# Tuning a nanobody against fission yeast Otu1

The starting design is a nanobody that rests all three CDR loops on the putative ubiquitin thioesterase Otu1 of Schizosaccharomyces pombe. All structures and outcomes here are computed, not measured, so real binding may differ.

Target: MSSLRLRLKYENQSAVETVEANATVGSFLDLVAAKFSLPRNSIALKFGFPPQDIPLVNSDVPLSTLVSSGQQILVLKNAATSFSTNEPAKPPIPNAATKPTFPPQTEISNPPAVSHQSKNTSQDPPYVSTPIGDIALRVMPDDNSCLFRALSKPLGFSPYELREIVANQVLSNPDIYSTAILGKPSIEYASWIRKETSWGGYIELSILSSHFGVEICSVDVKTGRVDSYNPQPATGQRTYIVYSGIHYDLAALAAVLWDTDVDVVLFDASDVTITPYVQQLASLLKNMHYYTDTASFSIRCTICGTGLVGEKDATAHALATGHTQFGEY

Starting nanobody: DVQLVESGGGLVQPGGSLRLSCAASGFTFSQYDVGWFRQAPGKEREFIGAIAYGGHNTEYADSVKGRFTISRDNSKNTLYLQMNSLRPEDTAVYYCAKDRSQSYLWRDPRAYDYWGQGTLVTVSS

Folding the sequences together gives this model.
């Protein structure tokens, strides 16, 4: 390989740089210092997941012996790796099914910003490189079935079939899926969730997790929070979806980045290393502003998850949808 | 057996309109997303657009957005493509395709497991 193509990230900035295959760590450090206007002696470089230091003391070492083309390089100024919670925890909606798997993390959660929509990212999916391969985002069509689409490959059924499974579970267990839980009688809820235009949320995730015995981890792009839907009984498998405020996508281990047919979308639930990798992907997506900003919402519909601003919006939502249960966002 | 049969292709002048149909059989049409692709000579298949199984959501390639409209009639097991303001670069064989049910990449031809034989559209003055 005669050159390396690397994605550089510094705070809210990112860039793709092509360097010669014989570029040294020292020459690369000079390029990074110039690119981001940083003092050379204040820079730390990391790659992969968990992030590993690029040794800077041996500046004559060829960069190609340490990193591979296509990898992301995290640029830090006098920093230690840390995780932080970016927002106060908001009360969850009433949800009997999940434990958050949110680790107490202080990892560098402010990677370089994506300054603009990149034309290259429209052809390459967002991804992070890890010791086990690329964890990539598989983007769902932007429609009201995106939760079911994201789960289709890991669960092995079409969005239509997944909606039918949910509807049948609701109808078969009316004592569990009461009007108090659903916001409407179970018969009406089942009819409603069968419609292509109905959004799925935590109720659907809980039902599908338990029906298939697969733990479903929803990783929030804006906050990095992990909401886990834990099945009873469990098969020992886990899948990851990525929540961006009003949209769900699938996280996959992409053996070939452009070939979804060879994706790994089910993971051993006991493997503690995968969740942090997906959280690193979520952090990348946050810096690309791949989320709907919900900070202005004060309440949300606990039935469909729609964010609302004040009682007027809640009233309008109730009139339009029939949903009358609201919680703090 | 799953079958998809396109019809409605032909010769049309630039600026003209044409409506393609795709008759589906051998599967429960209303349970699957379906899409349209085209292939000009010497080129790879190009995504044109797709429509969700219930007919309420569509996606289009930028090259056809605003000119082409996808619709479906689940009671007739038929997918349609209305093409308006046709241009010479729209000349291609047009294919309808059935989603694999696990597809989340409407734009990727590999997301589709069954294809029609195609219908030729020629836009020429």
């Amino acid at each position: 390989m005669s050159s390396l193509r690397l994605r550089l990230k510094y705070e809210n900035q990112s860039a793709v740089e092509t360097v010669e295959a014989n570029a040294t760590v020292g020459s690369f450090l000079d390029l990074v210092a110039a690119k981001f206007s940083l003092p050379r002696n204040s820079i730390a470089l990391k790659f992969g997941f968990p992030p590993q230091d690029i040794p800077l003391v041996n500046s004559d070492v060829p960069l190609s012996t340490l990193v591979s083309s296509g990898q992301q390089i995290l640029v830090l100024k006098n920093a230690a790796t840390s995780f932080s919670t970016n927002e106060p925890a908001k009360p969850p909606i009433p949800n009997a099914a999940t434990k958050p798997t949110f680790p107490p993390q202080t990892e560098i959660s402010n990677p370089p910003a994506v300054s603009h929509q990149s034309k290259n990212t429209s052809q390459d999916p967002p991804y992070v490189s890890t010791p086990i391969g690329d964890i990539a985002l598989r983007v769902m069509p932007d429609d009201n079935s995106c939760l079911f689409r994201a789960l289709s490959k890991p669960l092995g059924f079409s969005p239509y079939e997944l909606r039918e499974i949910v509807a049948n579970q609701v109808l078969s267990n009316p004592d569990i899926y009461s009007t108090a839980i659903l916001g409407k009688p179970s018969i009406e809820y089942a009819s409603w969730i069968r419609k292509e235009t109905s959004w799925g949320g935590y109720i659907e995730l809980s039902i599908l997790s338990s029906h298939f015995g697969v733990e479903i981890c929803s990783v929030d792009v804006k906050t990095g929070r992990v909401d886990s839907y834990n099945p009873q009984p469990a098969t020992g498998q886990r899948t990851y979806i990525v929540y961006s405020g009003i949209h769900y996508d699938l996280a996959a281990l992409a053996a070939v980045l452009w070939d979804t047919d060879v994706d790994v979308v089910l993971f051993d639930a006991s493997d503690v290393t995968i969740t942090p990798y997906v959280q690193q992907l979520a952090s990348l997506l946050k810096n690309m502003h791949y989320y709907t900003d919900t900070a202005s919402f004060s309440i949300r519909c606990t039935i469909c998850g729609t964010g609302l601003v004040g009682e007027k919006d809640a009233t309008a939502h109730a009139l339009a949808t029939g949903h009358t249960q609201f919680g703090e966002y | 057996d799953v079958q998809l049969v396109e019809s409605g292709g032909g010769l049309v002048q630039p600026g003209g309109s044409l409506r393609l149909s795709c008759a589906a059989s051998g599967f429960t049409f209303s349970q699957y997303d379906v899409g349209w692709f085209r292939q000009a000579p010497g080129k790879e298949r190009e995504f044109i657009g797709a429509i969700a199984y219930g007919g309420h959501n569509t996606e289009y390639a930028d090259s056809v957005k605003g000119r082409f409209t996808i619709s479906r009639d689940n009671s007739k097991n038929t997918l349609y493509l209305q093409m308006n303001s046709l241009r010479p670069e729209d000349t291609a064989v047009y294919y309808c395709a059935k989603d694999r049910s696990q597809s989340y990449l409407w734009r990727d031809p590999r997301a589709y497991d069954y294809w029609g034989q195609g219908t030729l559209v020629t836009v020429s003055s």

Numbering runs sequentially along each chain, with no antibody scheme. In CDR1, D33 forms a salt bridge with target R149. CDR2 gathers around target E196, offering its carboxylate backbone hydrogen bonds. In CDR3, Y104 lies against target R138, M140 and K153, while R100 and R110 pair with target D261 and D259.

## Q31H and H56S

Problem: What happens when CDR1 gains a histidine and CDR2 trades one for serine?

Solution: Q31H with H56S is predicted to stabilize the complex, and both are carried forward. H31 lies against target Y160, as glutamine did. S56 gives up contact with target T197 but keeps hydrogen bonding to E196. A small hydroxyl suits a carboxylate, though these contacts do not explain the gain or show which mutation supplies it.

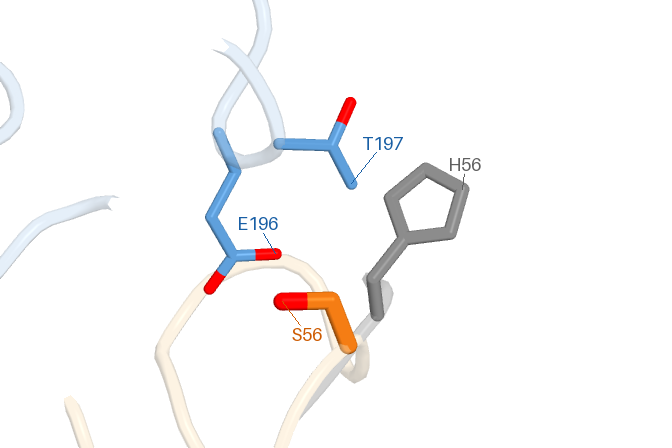
H56S beside target E196 and T197, with the old side chain gray, the new one orange and target residues blue. These views use one predicted model apiece and draw its polar contacts as dashes; the text follows the consensus of the predictions, so the two can differ.

## S56Q and L105M

Problem: How do longer, flexible side chains fare in CDR2 and CDR3?

Solution: By the model, the S56Q and L105M mutant is slightly less likely to bind than the best design so far, and is dropped. Q56 reaches target T197 but loses serine's side-chain hydrogen bond to E196. M105 adds target H116 to its T260 contact, while binder R100 loses its salt bridge. The lost polar bonds may outweigh the added packing.

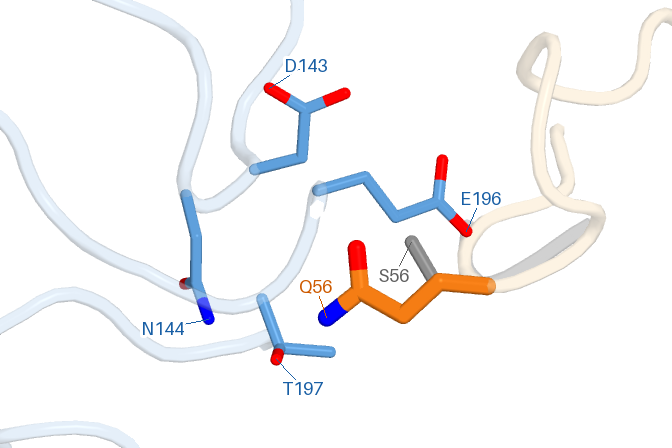
S56Q with target D143, N144, E196 and T197.

## D33Y and R100N

Problem: What if salt-bridging residues in CDR1 and CDR3 become neutral?

Solution: D33Y with R100N is predicted to destabilize the complex, so neither stays. Y33 leans on target R149 without pairing its charge, and N100 lets go of target D261. Binder D99 picks up a salt bridge to R149, apparently too little compensation. Either mutation could be responsible.

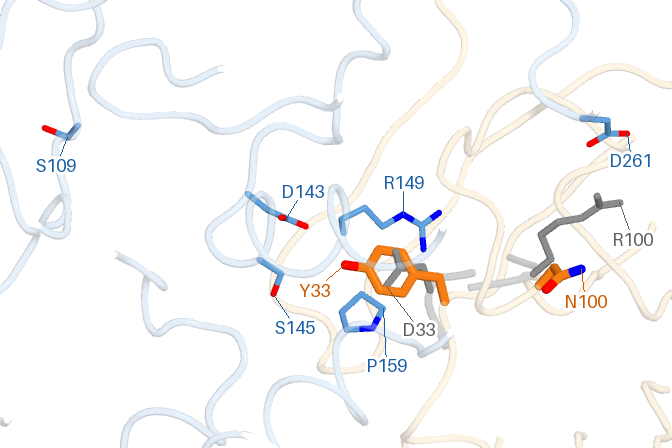
D33Y and R100N among target residues including R149 and D261.

## Q102S and L105N

Problem: What do small polar side chains do at these CDR3 positions?

Solution: Predicted stability hardly moves with Q102S and L105N, and the best design so far stands. S102 still meets target K153 but loses glutamine's hydrogen bond to the G156 backbone. N105 leaves target T260 and only grazes V139. New contacts, from binder S101 to target F157 and binder Y104 to target D263, may offset the losses.

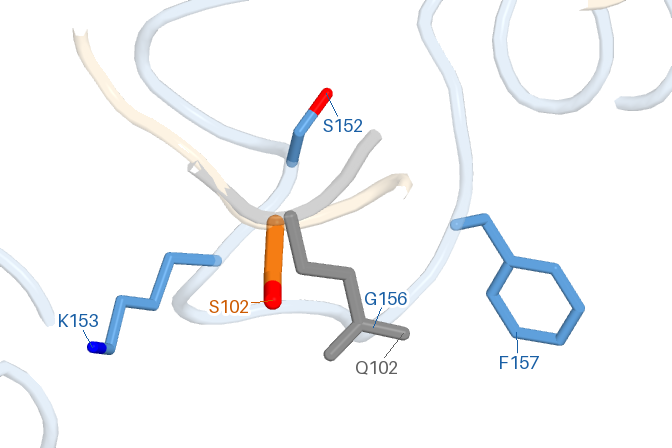
Q102S near target S152, K153, G156 and F157.

## N57Y and L105E

Problem: How does an aromatic ring in CDR2 combine with an acid in CDR3?

Solution: With N57Y and L105E, the nanobody is more likely to bind, by the model, and becomes the best design so far. N57 engaged target D143; Y57 spreads across D143, N144 and T197 and hydrogen bonds to N144. E105 merely brushes target T260, where leucine packed. The broad ring is a plausible source of the gain, but this mutant does not isolate it.

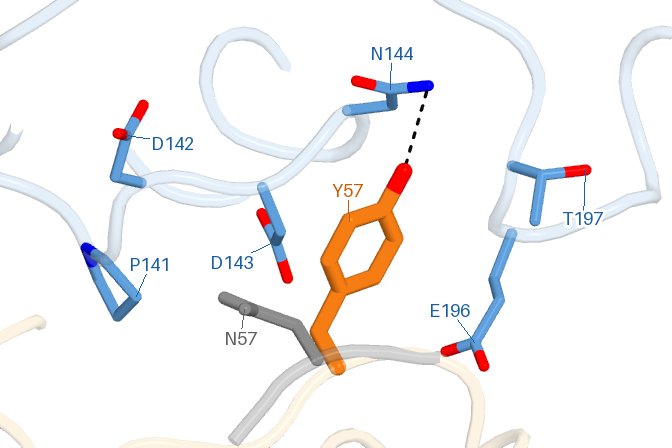
N57Y with target residues including D143, N144 and T197.

## S101A and W106I

Problem: What follows when CDR3 sheds a hydroxyl and an indole ring?

Solution: S101A with W106I leaves binding about as likely, by the model, and neither is kept. A101 stays against target S158 but loses a backbone hydrogen bond to S152. I106 retains target P141 without reaching R149, as tryptophan did. A new salt bridge between binder E44 and target K119 may compensate.

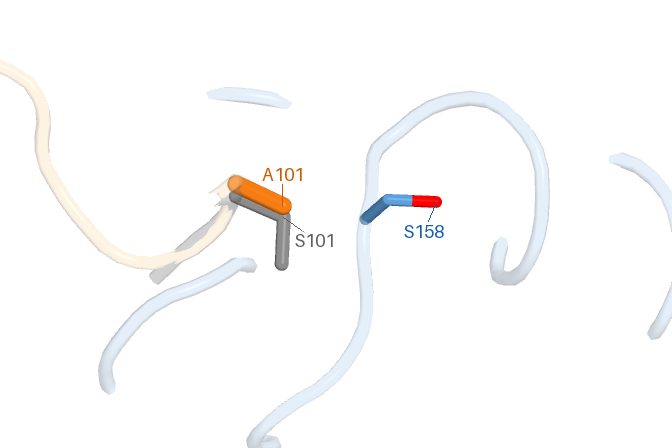
S101A beside target S158.

## Y57H and S101A

Problem: What if that alanine comes with a smaller ring in CDR2?

Solution: Y57H with S101A is predicted to neither stabilize nor destabilize the complex, so Y57 and S101 remain. H57 leaves target N144 and T197 for P141 and D142, hydrogen bonding to the D142 backbone. A101 makes backbone hydrogen bonds with target S152 and S158. The target loop around D143 seems to accept either ring.

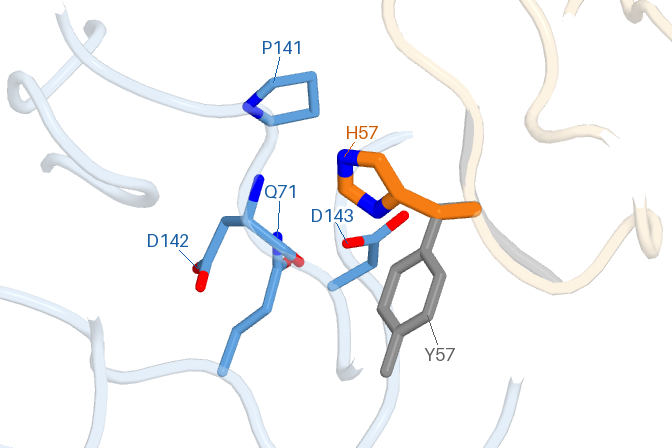
Y57H near target P141, D142 and D143, with the old binder laid onto the new pose.

## Y104W

Problem: How does a larger aromatic fit CDR3's patch around target M140?

Solution: Y104W makes little difference to predicted stability and is not adopted. Tryptophan keeps target R138, M140 and T260 and adds P141 and R149. It gives up K153, L250 and tyrosine's hydrogen bond to D263, in what looks like an even trade.

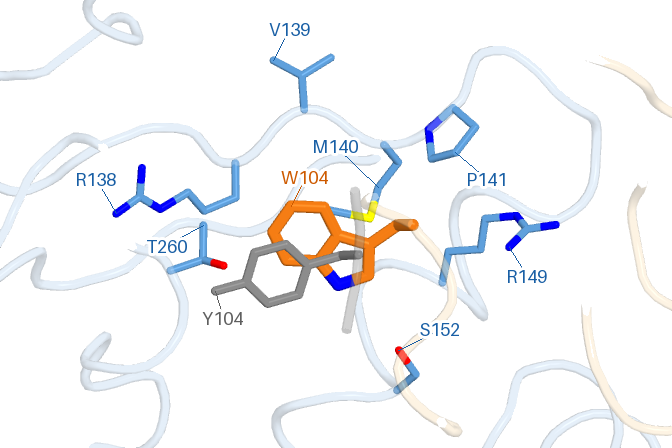
Y104W near target R138, M140, P141, R149 and T260, with the old binder overlaid on the new pose.

## E59Y and S101G

Problem: What comes of swapping a CDR2 acid for tyrosine while removing a CDR3 side chain?

Solution: A slight stabilization is predicted for E59Y with S101G, and both are carried forward. E59 skimmed target P141, while Y59 finds no consistent partner here. G101 exchanges a hydrogen bond to target S152 for one with the S158 backbone. Glycine's flexibility, or less negative charge near target D142 and D143, might help, but the contacts give no clear reason.

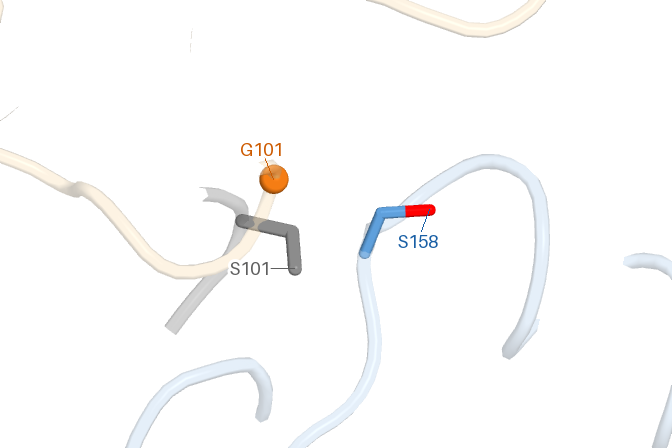
S101G beside target S158.

## A52N

Problem: Binder A52 sits at the fringe of target D143, R149 and E196. What does an amide do there?

Solution: The A52N mutant is about as likely to bind as the best design so far, by the model, and is set aside. N52 hydrogen bonds to target D143 and E196, but the nanobody shifts, and its Y53, G54 and G55 lose their backbone bonds to E196. The new bonds seem only to replace old ones.

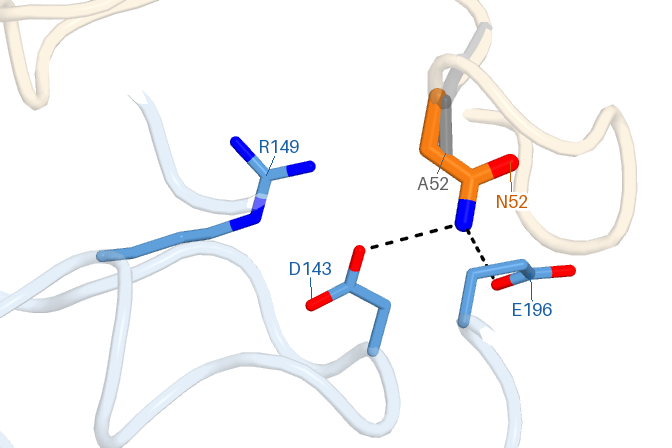
A52N with target D143, R149 and E196, the old binder superimposed on the new pose.

## Y53L

Problem: What happens when leucine takes the place of this CDR2 tyrosine?

Solution: Y53L is predicted to destabilize the complex greatly, so tyrosine stays. Y53 lay against target Y160 and E196 and hydrogen bonded to R163; leucine keeps only the packing against E196. The nanobody moves, and its G54, G55 and S56 lose their backbone bonds to E196. The ring and hydroxyl probably brace the whole loop.

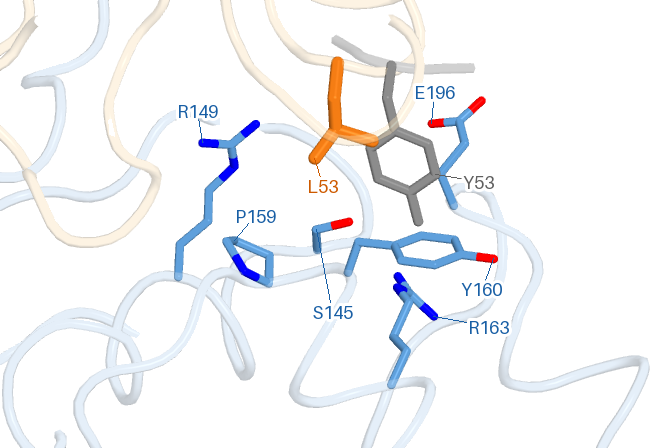
Y53L among target residues including Y160, R163 and E196.

## A52S

Problem: How does a hydroxyl fare at binder position 52?

Solution: A52S makes binding more likely, by the model, and is kept. Serine hydrogen bonds to target E196, which alanine's methyl cannot do. The nanobody shifts again and Y53 loses its backbone bond to E196, but binder S56 and Y57 settle against that glutamate. Unlike asparagine, serine may be small enough to join the network while sparing most of it.

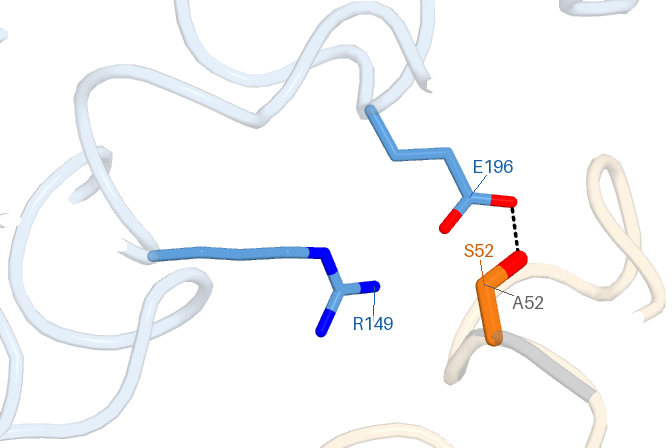
A52S with target R149 and E196, the old binder laid onto the new pose.

## Y104W and E105L

Problem: What if CDR3 takes tryptophan again, now with leucine beside it?

Solution: Together, Y104W and E105L leave the nanobody far less likely to bind, by the model, and are discarded. W104 loses target K153, L250 and the hydrogen bond to D263, this time without gaining P141 or R149. L105 has no lasting contact. Each residue was tolerated in an earlier design, so the cost may arise from their combination or the changed surroundings.

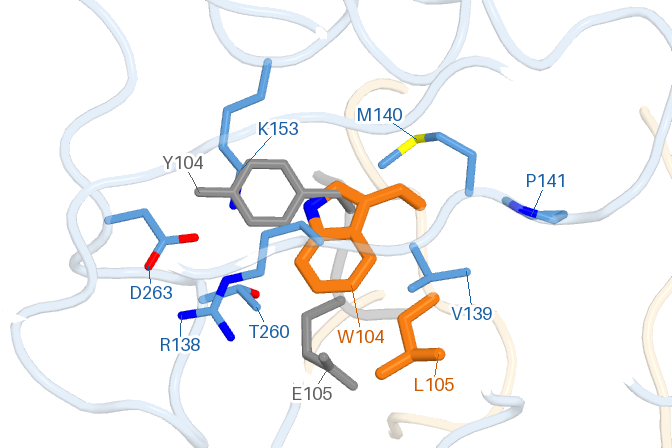
Y104W and E105L with target residues including R138, M140, K153, T260 and D263.

## Y57R and G101N

Problem: What results from a positive charge in CDR2 and an amide in CDR3?

Solution: A large destabilization is predicted for Y57R with G101N, and neither is kept. Y57 covered target D143, N144, E196 and T197, while G101 sat lightly near target S158. The model cannot place this mutant reliably, so its contacts offer no explanation.

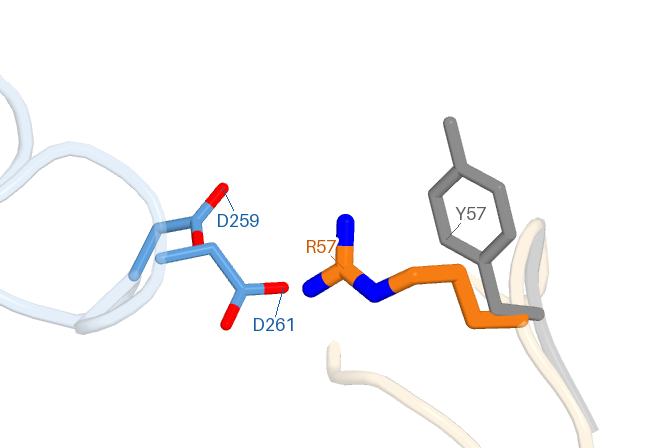
Y57R with target D259 and D261, the old binder overlaid on the new pose.

## The final design and what Otu1 wants

The overall best carries Q31H, A52S, H56S, N57Y, E59Y, S101G and L105E. By the model, it is far more likely to bind than the start, and its interface is confidently predicted.

Final nanobody: DVQLVESGGGLVQPGGSLRLSCAASGFTFSHYDVGWFRQAPGKEREFIGAISYGGSYTYYADSVKGRFTISRDNSKNTLYLQMNSLRPEDTAVYYCAKDRGQSYEWRDPRAYDYWGQGTLVTVSS

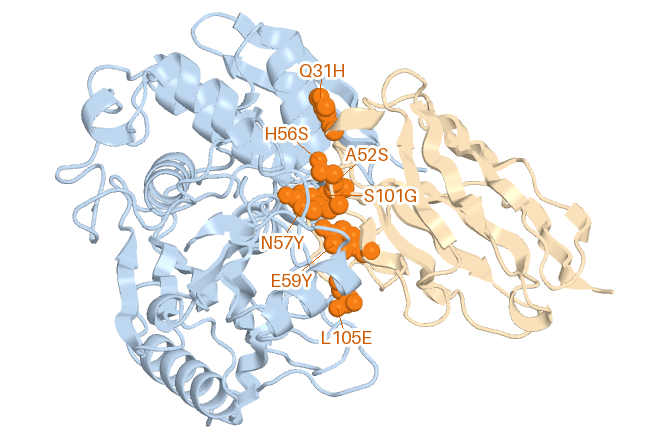
The final complex, with the target pale blue, the binder pale orange and side chains that differ from the start as orange spheres.

The predictions favor a CDR2 that surrounds target E196 with hydrogen bonds, from small serines at 52 and 56 and the backbone of G54 and G55. Aromatics flank this cradle: binder Y53 meets target Y160 and R163, and a ring at 57 covers the target's D143 loop. Elsewhere, they favor keeping an acid at binder 33 opposite target R149, and tyrosine at 104 to lie on target M140 and hydrogen bond to D263. Binder positions 102 and 106 appear more forgiving, and 101 accepts several small residues.

The clearest thing to avoid is leucine in place of Y53. The predictions also disfavor D33Y with R100N, Y104W with E105L, and Y57R with G101N, though only as pairs. Judge any new contact by what it displaces, especially around target E196.